User: A tryptophan sits among phenylalanines on one helix of this site, close to an acidic surface. The target is a DUF1493 family protein from Weeksellaceae, and the binder is a 68-residue minibinder.

Target: MLHFKIINNPTEEDVILFFKQHGAYSDRDGIHTVLNTTDRDYLDLIEMFEEFFTIFNLIKNPEDFDVDKYFYEQTFSDFIKWLFCIKNKNLPVYPPITIAHMIEVVKRKEWFEPE

Starting binder: FVRLRGLSPEERREAVISPKTREIYALRREMKALALAVRASTDPGEIARNSAQIGRDLARMLEVMAQP

How do they meet?

Model: The structures and binding effects here all come from computation, not measurement. That tryptophan, target W82, lies against K32, A35, L36 and R39 of the binder's second helix. The third helix covers target F76, F79 and L83, while binder R12, R28 and R29 pair with target E50, D41 and D44, respectively.

User: For binding, is the binder substitution K32→Y an upgrade or a downgrade?

Model: A predicted downgrade. Like lysine, tyrosine hydrogen-bonds to target Q74 and rests against F79 and W82, but the pose shifts and binder M61 leaves F79. The ring may fit awkwardly in this setting. The starting design remains the parent, the best so far and the basis for the next design.

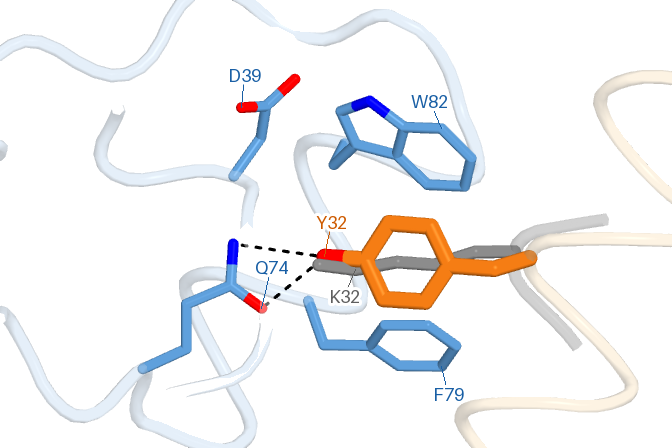
K32→Y, with the old side chain gray, the new one orange, and target D39, Q74, F79 and W82 blue. Each close-up shows one of several predicted models, with close polar atoms joined by dashes; the text follows the consensus of the predictions, so the two can differ.

User: Tighter or looser binding after R28→K?

Model: Tighter in the model, so this becomes the parent. On the second helix, lysine keeps arginine's salt bridge to target D41 and its contact with F79. It hydrogen-bonds to Q74, whose backbone arginine held, and also nestles against D41 and Q74. The slimmer cation may suit this spot better. Binder R5 gains contact with target Y94 too.

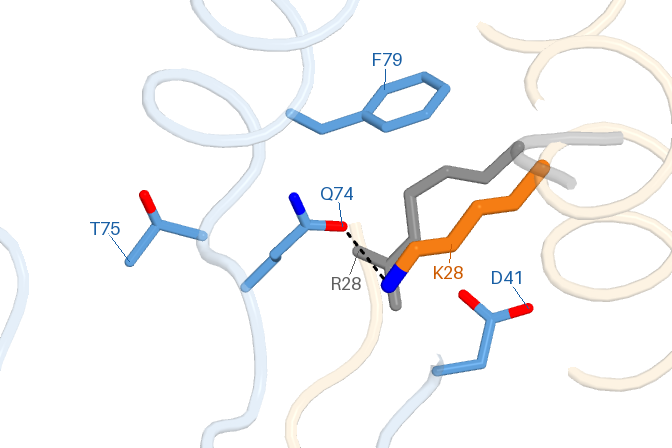
R28→K beside target D41, Q74, T75 and F79.

User: Is R3→Q/L58→M a better binder than the parent?

Model: No, they are predicted to be on par, and the parent stays. Position 3, in the binder's opening loop, only grazes target E73 either way. On the third helix, methionine meets target F76 and I80 as leucine does, a plausible hydrophobic exchange. Binder K32 loses a hydrogen bond to target D39 and M61 leaves F76, without evident net cost.

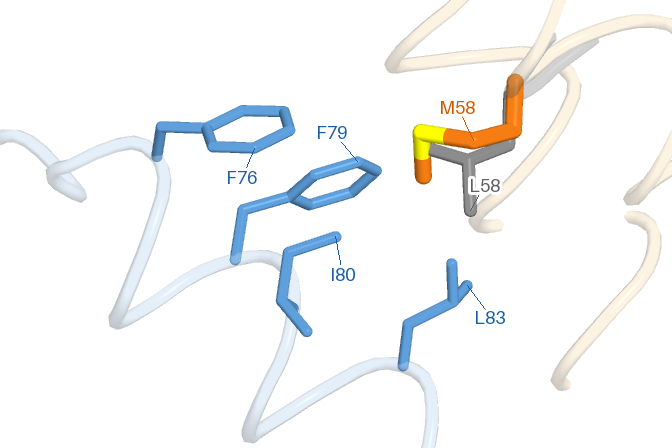
L58→M among target F76, F79, I80 and L83.

User: Sort R5→H/K32→M: stronger binder, weaker binder, or no change.

Model: A much weaker binder, by prediction. In the parent, loop residue R5 forms a salt bridge with target D68 and hydrogen bonds with Y94, E73 and the backbone of D68 and F71. Histidine holds no lasting contact. M32 still lies against target F79 and W82 but lacks lysine's links to D39 and D41. Either loss of positive charge could hurt beside these acids.

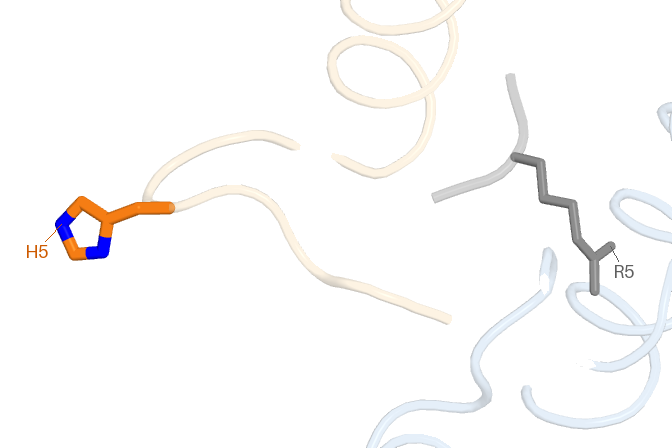
R5→H, with the old binder laid onto the new pose and no target residue close enough to draw.

User: Is P9→R an upgrade or a downgrade?

Model: Neither; it is computed as a sideways move and is not kept. Proline, on the first helix, has no stable partner, whereas arginine forms salt bridges with target E50 and E63 and touches P62. Exposed ion pairs may only just repay the cost of shedding water.

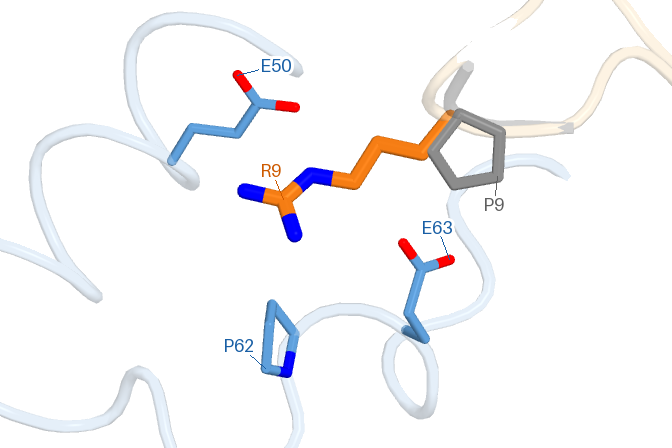
P9→R near target E50, P62 and E63.

User: Tighter or looser with P9→R/K32→Y?

Model: Predicted tighter, and both substitutions enter the parent. R9 reaches target E50, P62 and E63. Y32 keeps target W82 while giving up lysine's contacts with D39, D41 and F79. Binder L4 gains target L43 and binder L58 gains F84, though R5 and R39 lose some contacts.

Since R9 alone makes little difference, tyrosine appears to help here despite hurting the starting design. Its effect seems to depend on K28, R9 or both.

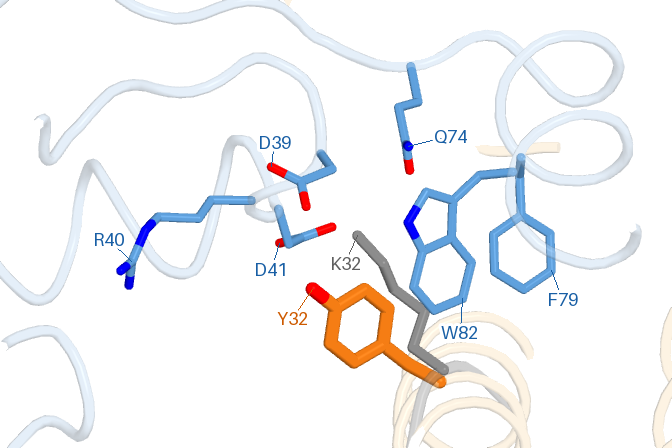
K32→Y with target D39, R40, D41, Q74, F79 and W82.

User: Does R3→K/K28→Y bind better than this parent?

Model: No, it is expected to bind far more poorly, and no reliable bound arrangement emerges. R3 only brushes target E73 and T75, while K28 engages D41, Q74 and F79. Losing the charge facing D41 is the likelier cause, but the substitutions are not separated.

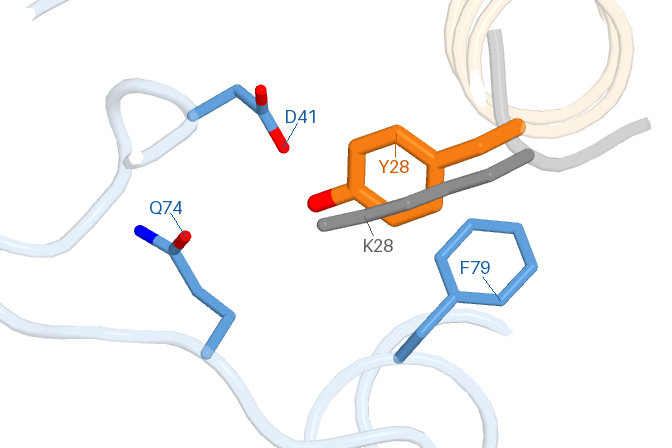
K28→Y with target D41, Q74 and F79.

User: Which bin for F1→T/V16→L: stronger, weaker or unchanged?

Model: Far weaker in the prediction. Binder F1 lies against target T75, F76 and F79, and threonine keeps none of that. On the first helix, L16 adds target I46 to valine's contact with L43, but the pose moves and binder L4 loses Y42, L43 and E73. The terminal ring may help pin the loop down, though the larger leucine could also be disruptive.

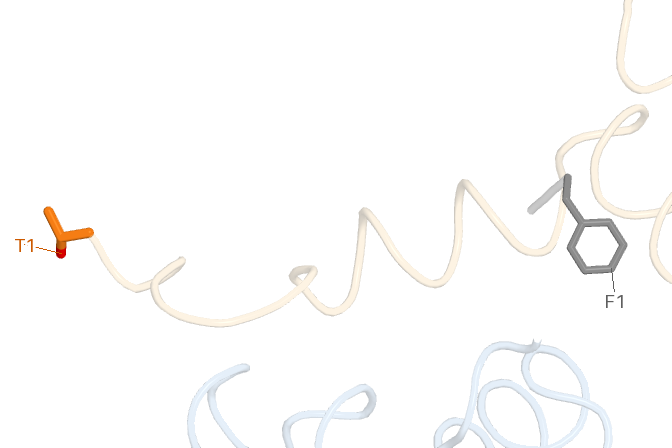
F1→T, with the old binder laid onto the new pose and no target residue near enough to show.

User: Upgrade or downgrade for R5→E/K28→M?

Model: A large predicted downgrade, with no trustworthy pose to inspect. Glutamate puts a negative charge where R5 pairs with target D68, and methionine cannot replace K28's salt bridge to target D41. Both plausibly spoil the charge match.

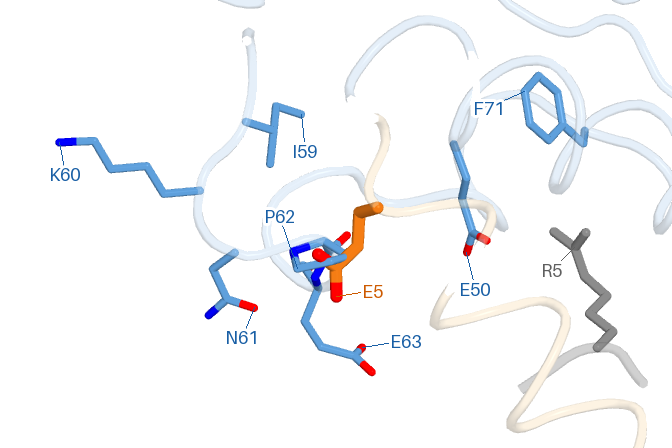
R5→E laid onto the parent's pose, with target E50, I59, K60, N61, P62, E63 and F71.

User: Tighter or looser after L58→H?

Model: Much looser, as modelled, and the binder cannot be placed with confidence. L58 sits against target F76, I80 and F84. Histidine's polar ring probably lacks hydrogen-bond partners in that oily patch, which fits the earlier tolerance of methionine.

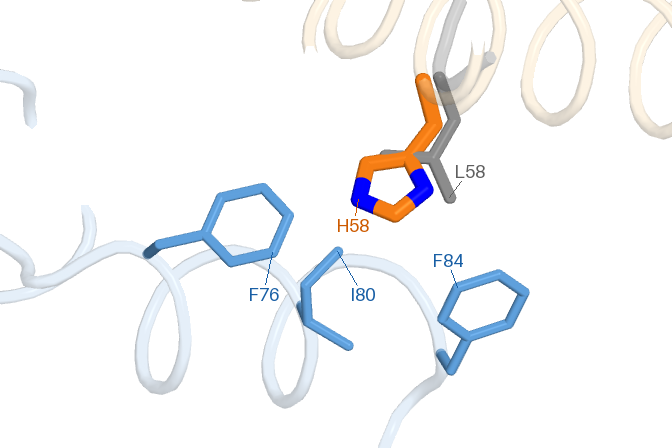
L58→H laid onto the parent's pose, with target F76, I80 and F84.

User: Is the L4→I/Y32→K version better than the parent?

Model: No, it is a poorer binder by prediction. In the loop, isoleucine preserves leucine's contacts with target Y42, L43 and E73. K32 stays on W82 and regains D39 and D41, yet binder R12 loses target I46 and binder L58 loses F84. That lost packing may outweigh the recovered polar contacts, with neither substitution clearly responsible.

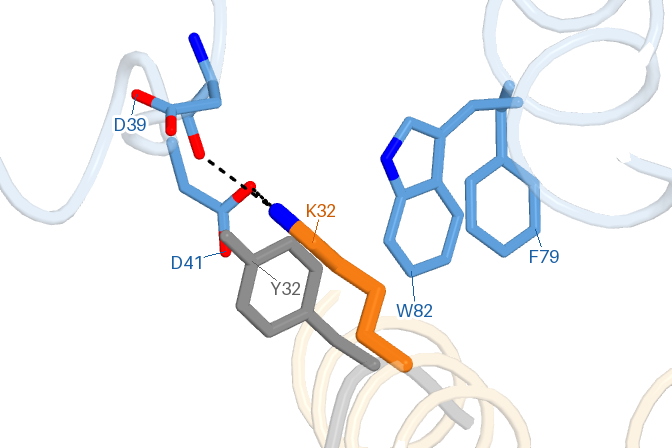
Y32→K beside target D39, D41, F79 and W82.

User: Sort V2→L/R9→W as stronger, weaker or unchanged.

Model: Computed to be far weaker. The backbone of L2 hydrogen-bonds to target E73, which valine hardly reaches. W9 spreads over target E50, P62 and V67 but forfeits arginine's salt bridge to E50 and backbone bond to E63. Binder R5 also loses target Y94, and L58 loses F84. Other contacts form, so these losses only partly explain the drop.

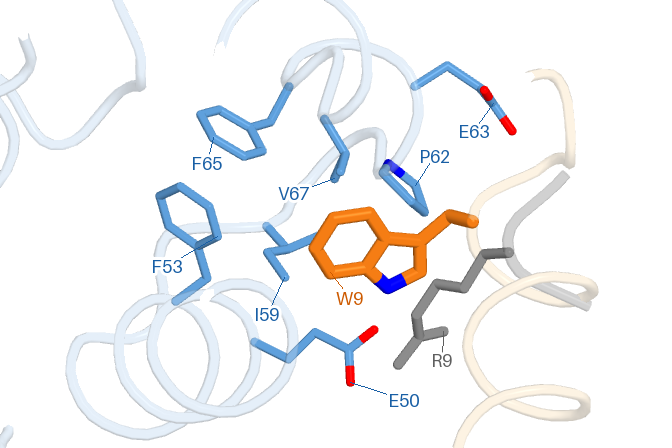
R9→W with target E50, F53, I59, P62, E63, F65 and V67.

User: Is E10→M/I54→T an upgrade or a downgrade?

Model: A steep downgrade in the model. First-helix E10 only skims target E63, and methionine finds no steady partner. Third-helix position 54 still touches target L83, but the pose changes and binder F1 leaves T75, F76 and F79. Smaller, polar threonine may support the hydrophobic face poorly, although the local contacts do not explain the shift.

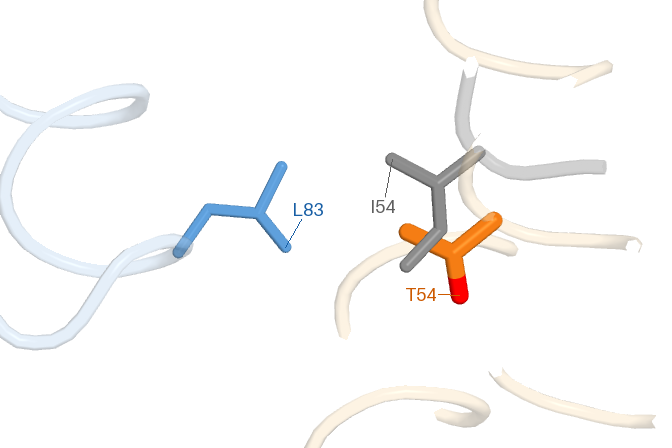
I54→T against target L83.

User: Tighter or looser after R9→N/K28→L?

Model: Predicted far looser, without a dependable pose. Neutral side chains replace the cations that pair with target E50 and D41. Proline at position 9 is compatible with a bound pose in earlier designs, so suspicion leans toward position 28, without proof.

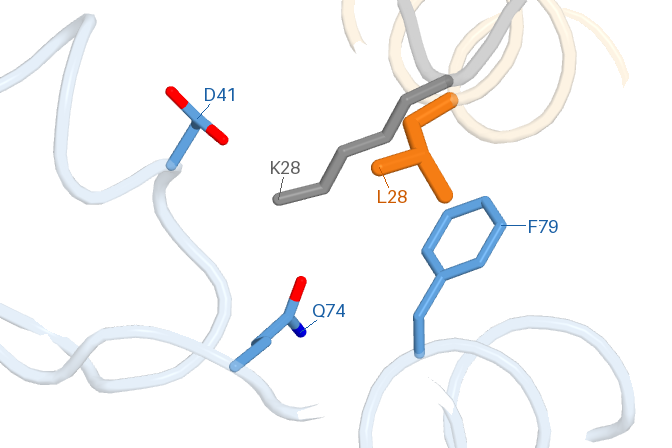
K28→L laid onto the parent's pose, with target D41, Q74 and F79.

User: Does Y25→I/Y32→A make a better binder than the parent?

Model: Yes, it is the better binder as predicted, and it becomes the parent. On the second helix, I25 keeps tyrosine's contact with target L43 and drops D41, while A32 still touches W82. Binder R29 gains a salt bridge with target E47, and R39 a hydrogen bond to the L83 backbone, though V16 leaves L43. Smaller side chains may let the helix settle better, but neither substitution can be credited alone.

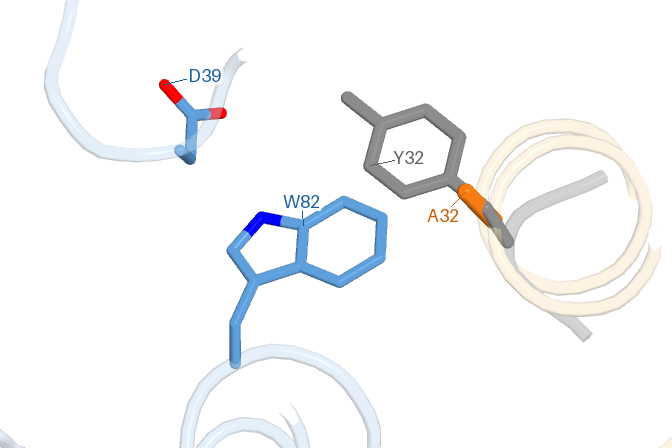
Y32→A near target D39 and W82.

User: Where does R5→F/G6→H fall: stronger, weaker or no change?

Model: Much weaker, according to the prediction. Phenylalanine abandons arginine's network around target D68 and lies against F76 and F79. H6 engages target E73, whereas glycine's backbone bonds to D68. The pose shifts, with binder F1 losing T75 and F79 and L4 losing Y42. The loop may need arginine's charge, glycine's flexibility or both.

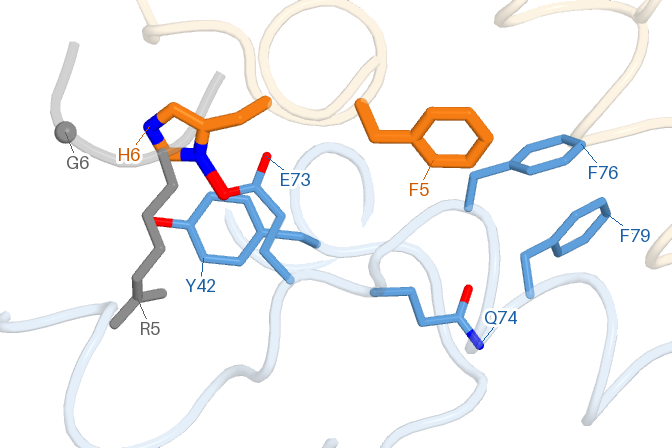
R5→F/G6→H, with the old binder laid onto the new pose, beside target Y42, E73, Q74, F76 and F79.

User: Which design comes out best overall?

Model: The one carrying P9→R/Y25→I/R28→K/K32→A, which is predicted to bind far better than the start.

Its sequence: FVRLRGLSREERREAVISPKTREIIALKREMAALALAVRASTDPGEIARNSAQIGRDLARMLEVMAQP

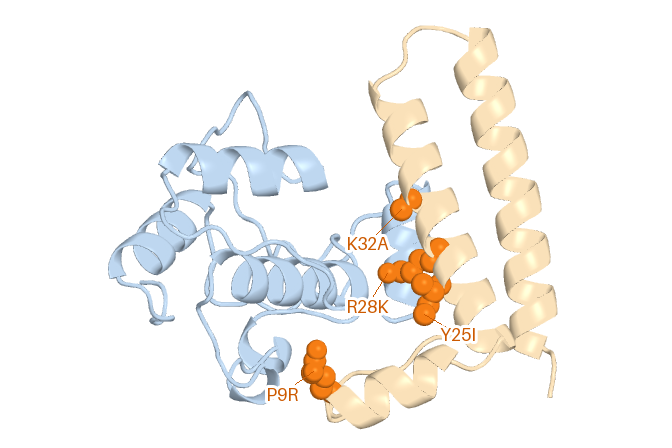
The final complex, with the target pale blue, the binder pale orange, and side chains that differ from the start as orange spheres.

User: What does this target want from a binder?

Model: The predictions favor positive side chains facing its acids: binder R5 at target D68, R9 and R12 at E50, K28 at D41, and R29 at D44 and E47. Lysine does better than arginine at 28, while an added salt bridge at 9 is not enough by itself.

They also favor hydrophobic cover for the target helix from F76 to F84, supplied by binder F1, M31, I54, L58, M61, L62 and M65. Binder A32, A35, L36 and R39 surround target W82, and L4 and I25 meet target L43. Isoleucine at 25 with alanine at 32 does better than tyrosines at both, though the preference at 32 depends on context.

The clearest thing to avoid is histidine's polar ring at 58. Designs that remove the positive charge at 5 or 28, replace R9, or put threonine at 1 or 54 also fare far worse in the predictions, although each of those warnings rests on paired substitutions.